The target is uncharacterized protein At4g17700 from Arabidopsis thaliana.

Target sequence: MEEYEFLVRVREAGGFDIEHLMDTKPSSCVIGCREFDNNDDYNAHIVLFARMGIHKYNMIQGTNLQLSCVEKYNYRSPRVYSAFYITLIAKDPDACNSLVTFQTRVVEEGFNMTKLSCNIARPKPGPQENAALPRHSVDLEPVDVFYKGSLPEWPPEDAFNDNI

Starting antibody Fv, each chain numbered sequentially: VH: EVQLVESGGGVVQPGRSLRLSCSASGFTFSDYAMSWVRQAPGKGLEWVAYISYDGSNTYYPDSVKGRFTISRDNSKNTLFLQMDSLRPEDTGVYFCAREWDYEWFDYWGQGTPVTVSS VL: DIQMTQSPSSLSASVGDRVTITCRASQGIYDYLTWYQQTPGKAPKLLIYDASNLQTGVPSRFSGSGSGTDYTFTISSLQPEDIATYYCQQYYNLPYTFGQGTKLQIT

Every structure and binding outcome here is computed, not measured.

## Candidate 1

VH Trp104Tyr + VL Tyr91Trp exchanges aromatics. VH Trp104 has no stable target contact, while VL Tyr91 makes a backbone hydrogen bond to target Arg11. Upon replacement, the complex is predicted to form about as readily, so the starting design remains the baseline. VL Trp91 adds packing against target Arg11, but the pose shifts and VH Glu103 loses its salt bridge to that arginine, perhaps cancelling the gain.

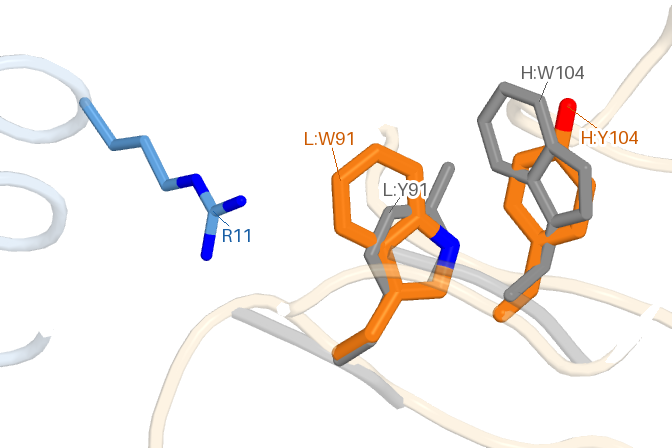
VL Tyr91Trp + VH Trp104Tyr, overlaid, with old side chains gray, new ones orange and target Arg11 blue. Here and below, any dashes link polar atoms that lie close in one sampled model; the text goes by what most predictions agree on, which may be fewer bonds.

## Candidate 2

VH Asp31Val + VH Asn57Arg + VL Tyr32Asp alters, respectively, a salt bridge to target Arg79, a hydrogen bond to Glu3 and packing against Arg11. Predicted binding moves sharply downward, and the baseline stays. No reliable pose emerges, and no single replacement can be blamed.

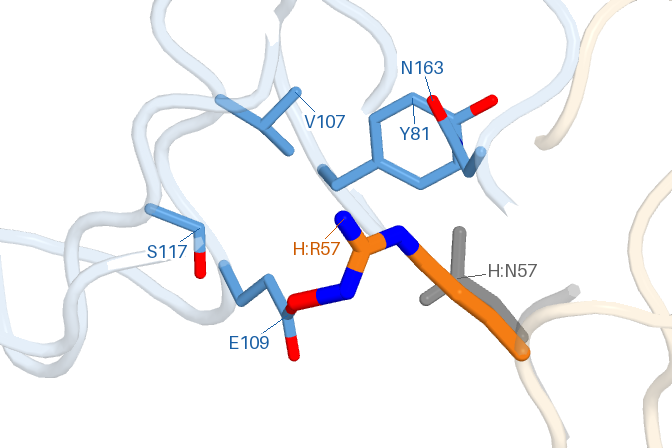
VH Asn57Arg, overlaid on the new pose, with target Tyr81, Val107 and Glu109.

## Candidate 3

VH Ser52Lys + VL Gln55Glu + VL Tyr96Trp changes residues without persistent target contacts. Computed affinity shows a slight improvement, making this the baseline. VH Lys52 pairs with Glu3 on a target helix, plausibly helping, although salt bridges to target Arg76 and Arg105 disappear. Neither new VL residue engages the target.

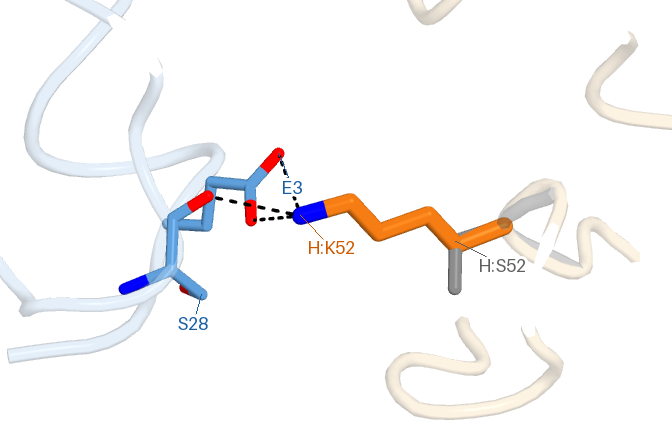
VH Ser52Lys, overlaid, with target Glu3 and Ser28.

## Candidate 4

VH Asp31Leu + VH Asp101Tyr + VL Asn53Tyr replaces the salt-bridge partners of target Arg79 and Arg76 and a hydrogen-bond partner of Ser137. Should the binder carry these, its affinity is expected to fall steeply, so the baseline stands. The pose is uncertain, but removing acids that face arginines is a likely cost.

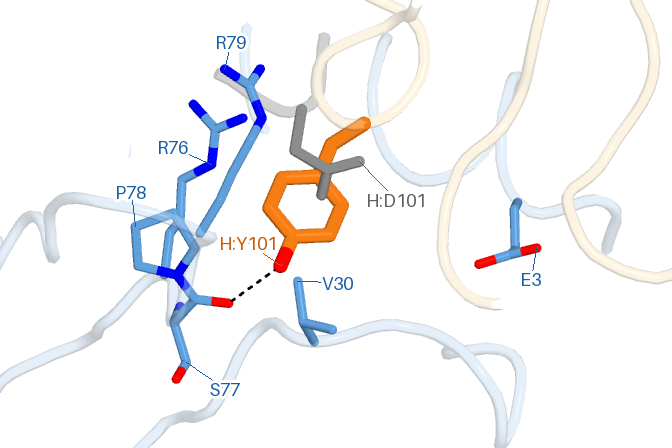
VH Asp101Tyr with target Glu3, Arg76, Pro78 and Arg79.

## Candidate 5

In VH Asn57Arg + VH Pro61Ala + VL Trp96Tyr, only VH Asn57 starts in contact, grazing target Glu3. With these replacements, the modelled complex forms more readily, and all enter the baseline. VH Arg57 hydrogen-bonds to target Ser28, and the bridges to target Arg76 and Arg105 return. They vanished when VL Trp96 arrived, so the reversion may share the credit.

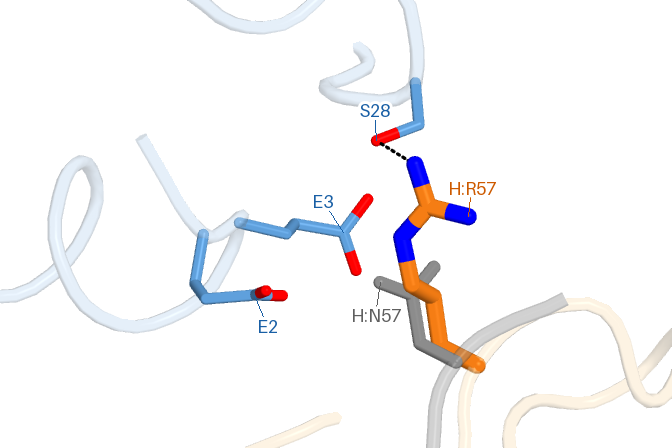
VH Asn57Arg with target Glu2, Glu3 and Ser28.

## Candidate 6

The replacements are VH Tyr59Phe + VH Glu103Tyr + VL Asp31Tyr. VH Tyr59 contacts target Glu2 and Tyr4, VH Glu103 bridges target Arg11 and Arg76, and VL Asp31 rests against target Arg135. The direction of predicted binding is steeply downward, leaving the baseline unchanged. No dependable pose results; lost charge pairing and the missing hydroxyl at VH 59 are possible causes.

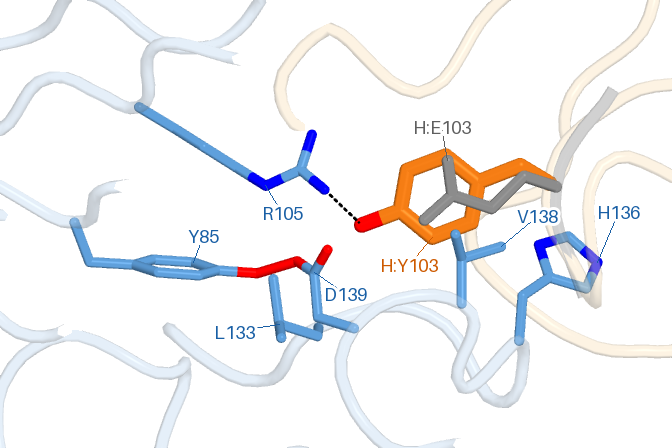
VH Glu103Tyr, overlaid on the new pose, with target Tyr85, Arg105 and His136.

## Candidate 7

VH Arg57Asn + VH Thr58Lys + VL Asn93Lys changes a hydrogen-bond partner of target Ser28, a noncontacting residue and a neighbor of target Val8. Predicted affinity declines from the baseline, which is kept. VL Lys93 gains a salt bridge to target Glu12, but the Ser28 bond goes, as does VL tyrosine packing against target Glu12 and Val8. These losses may outweigh the new charge pair.

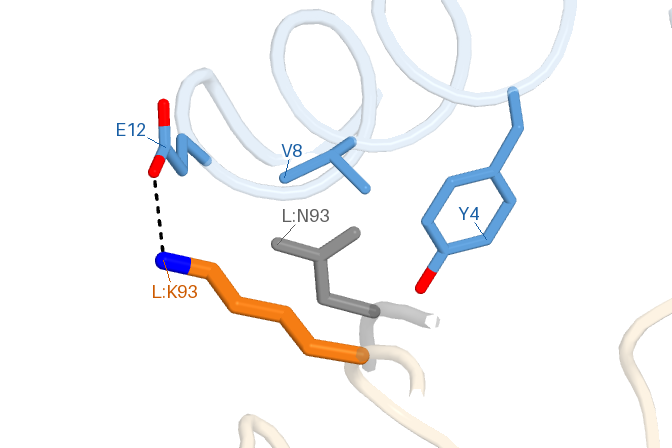
VL Asn93Lys with target Tyr4, Val8 and Glu12.

## Candidate 8

VH Glu103Trp + VL Asp31Arg + VL Tyr49Asn + VL Leu54Ile replaces the acids facing target Arg11, Arg76 and Arg135. VL Tyr49 only brushes target Ser117 and Asn119, and VL Leu54 has no lasting contact. If the binder carries this set, its predicted affinity drops far below the retained baseline. The pose is unresolved, but as in candidate 6, losing acids beside arginines probably hurts.

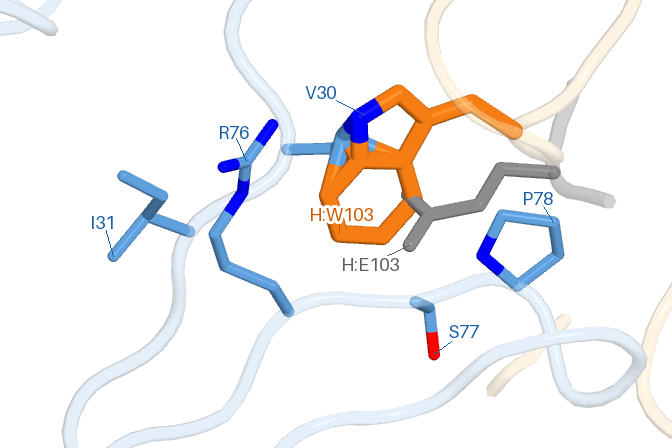
VH Glu103Trp, overlaid on the new pose, with target Val30, Arg76 and Pro78.

## Candidate 9

This candidate carries VH Lys52Arg + VH Arg57Asn + VH Thr58Lys + VH Trp100Arg + VL Asn53Thr. Beforehand, VH Lys52 and Arg57 engage target Glu3 and Ser28, VH Trp100 lies against target Tyr81 and Glu109, and the others touch little or nothing. Upon replacement, the complex is predicted to form slightly more readily, and this becomes the baseline.

VH Arg100 packs against target Val80 and Tyr81 while bridging Glu109. VH Arg52 keeps target Glu3 and reaches the Ser28 backbone, and VH Asn57 hydrogen-bonds to target Glu3. Arginine's combination of length and charge may offset the bridges lost to target Arg11, Arg76 and Arg105.

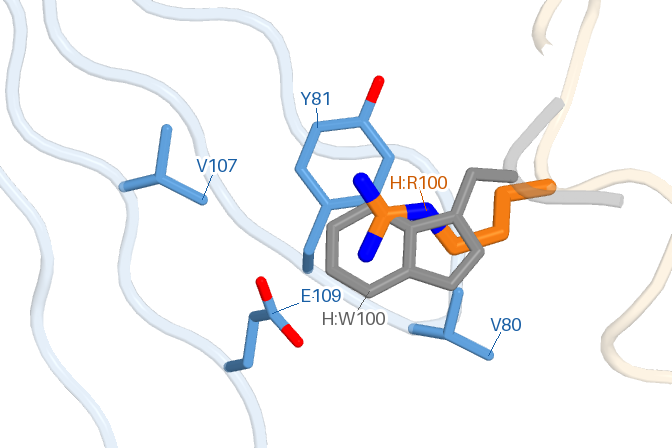
VH Trp100Arg with target Val80, Tyr81 and Glu109.

## Candidate 10

The set is VH Asp31Trp + VH Tyr102Lys + VL Tyr30Asp + VL Tyr32Gln. VH Asp31 pairs with target Arg79, VH Tyr102 spans target Glu3, Tyr4, Leu7 and Arg11, and the VL tyrosines cover target Arg11, Glu12 and Arg135. Modelled binding heads far downward, so the baseline holds. No trustworthy pose remains, possibly because so much aromatic packing along the target helix is removed.

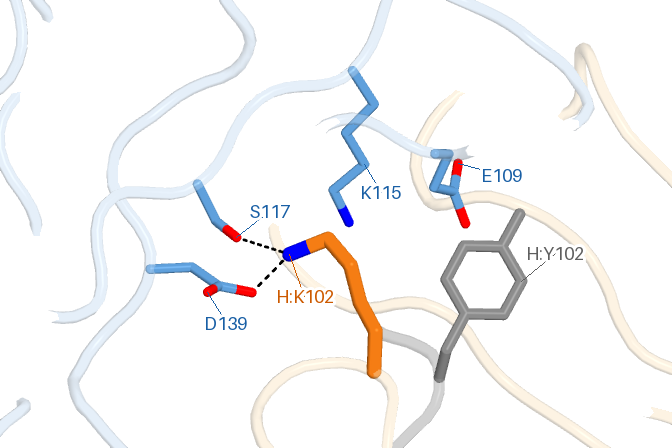
VH Tyr102Lys, overlaid on the new pose, with target Glu109, Lys115 and Asp139.

## Candidate 11

VH Arg52Lys + VH Tyr102Trp + VH Trp104Tyr changes the arginine and tyrosine bonded to target Glu3, plus a noncontacting tryptophan. Computed affinity registers a decline, and the baseline stays. VH Lys52 preserves the salt bridge. VH Trp102 still meets target Tyr4 and Leu7 but loses the hydrogen bond and packing with Glu3, suggesting that tyrosine fits better.

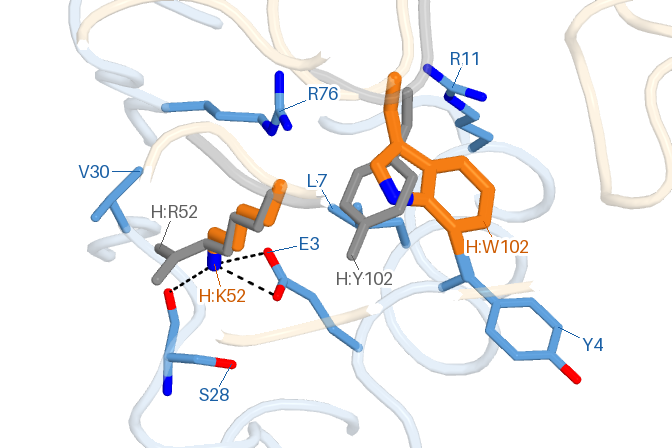
VH Tyr102Trp + VH Arg52Lys with target Glu3, Tyr4, Leu7 and Ser28.

## Candidate 12

Here the replacements are VH Tyr32Trp + VH Arg52Lys + VH Asp54Glu + VL Asp31Ser + VL Thr53Asn. VH Tyr32 touches target Val80, VH Arg52 target Glu3 and Ser28, and VL Asp31 target Pro134 and Arg135; the others lack stable contacts. Should the binder carry these, its affinity is expected to rise slightly, and all are carried forward. VH Trp32 and Lys52 retain target Val80 and Glu3, while target Arg79 trades its bridge with VH Asp31 for a backbone hydrogen bond from VH Ser30. These contacts do not clearly explain the gain.

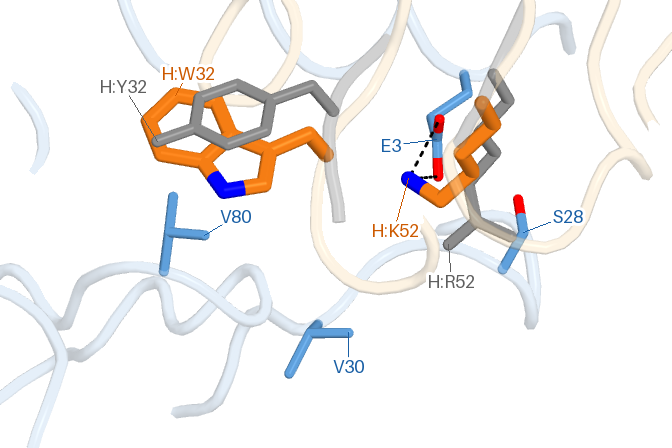
VH Arg52Lys + VH Tyr32Trp with target Glu3, Ser28 and Val80.

## Candidate 13

VL Tyr30Arg replaces a ring resting against target Glu12. Upon this replacement, the modelled complex forms slightly more readily, giving a new baseline. VL Arg30 hydrogen-bonds to the target backbone at Arg11, Glu12, Asn130 and Leu133, and its own backbone bonds to that of Arg135. The gain belongs to this replacement, probably because arginine's hydrogen-bond donors suit exposed carbonyls near helix ends.

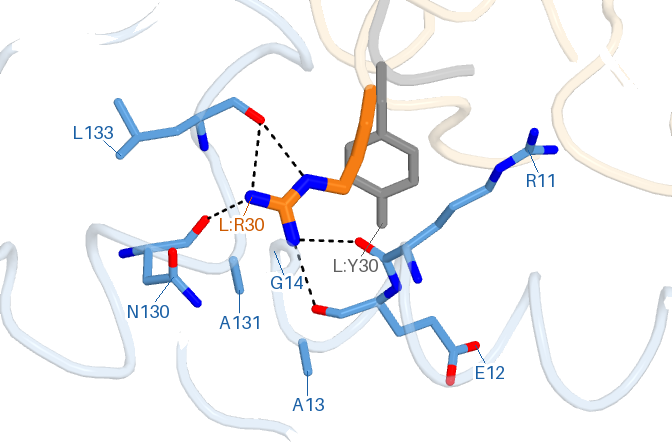
VL Tyr30Arg with target Arg11, Glu12, Asn130 and Leu133.

## Candidate 14

VL Arg30Tyr + VL Ser31Asn + VL Asn93His alters that backbone network and contacts with target Pro134 and Val8. Predicted binding moves downward, and the baseline is kept. VL Tyr30 leans on target Glu12 and Ala132, VL Asn31 bonds to the target Arg135 backbone, and VL His93 adds target Tyr4. These apparently cannot make up for the arginine's hydrogen bonds.

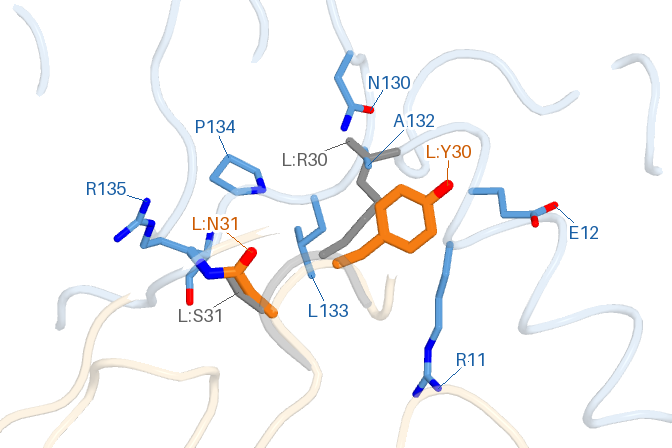
VL Arg30Tyr + VL Ser31Asn with target Glu12, Ala132, Pro134 and Arg135.

## Candidate 15

VH Tyr53Glu + VL Leu94Phe changes a ring lying against target Pro78 and Arg79 and a leucine against target Tyr4. Predicted affinity shows a large decline, so neither is adopted. VL Phe94 keeps its packing partner, but VH Glu53 scarcely reaches target Arg79. Lost aromatic packing is the likelier cause, despite new bridges from VH Asp31 and Glu54 to that arginine.

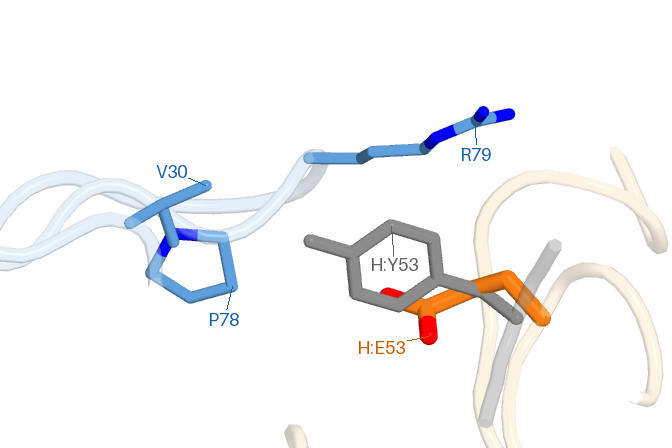
VH Tyr53Glu with target Val30, Pro78 and Arg79.

## The resulting design

Candidate 13 is the overall best, with a confidently modelled interface and far better predicted binding than the start. It carries VH Tyr32Trp + Ser52Lys + Asp54Glu + Thr58Lys + Pro61Ala + Trp100Arg and VL Tyr30Arg + Asp31Ser + Gln55Glu.

Final sequences: VH: EVQLVESGGGVVQPGRSLRLSCSASGFTFSDWAMSWVRQAPGKGLEWVAYIKYEGSNKYYADSVKGRFTISRDNSKNTLFLQMDSLRPEDTGVYFCARERDYEWFDYWGQGTPVTVSS VL: DIQMTQSPSSLSASVGDRVTITCRASQGIRSYLTWYQQTPGKAPKLLIYDASNLETGVPSRFSGSGSGTDYTFTISSLQPEDIATYYCQQYYNLPYTFGQGTKLQIT

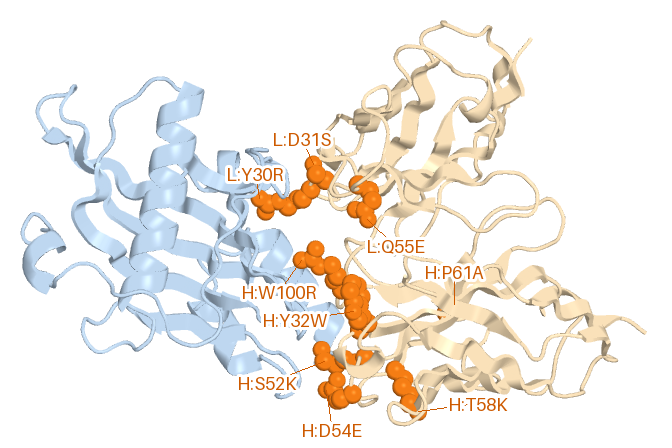
The final complex, with the target pale blue, the binder pale orange and side chains changed from the start as orange spheres.

## What the target wants

The predictions favor arginine at VL 30 to bond with the target backbone, the only benefit isolated by a single replacement. Grouped replacements support lysine or arginine at VH 52 for target Glu3 and arginine at VH 100 for target Glu109. They also favor keeping VH Asp31, Asp101 and Glu103 near the target's arginines, VH Tyr102 and VL Tyr32 along the target helix spanning Glu3 to Arg11, and VH Tyr53 against target Pro78 and Arg79.

Avoid making those acids hydrophobic or trading those tyrosines for charged or smaller polar residues: every such candidate fares far worse in prediction, though always with other replacements present. Be wary, too, of salt bridges gained at the expense of existing packing.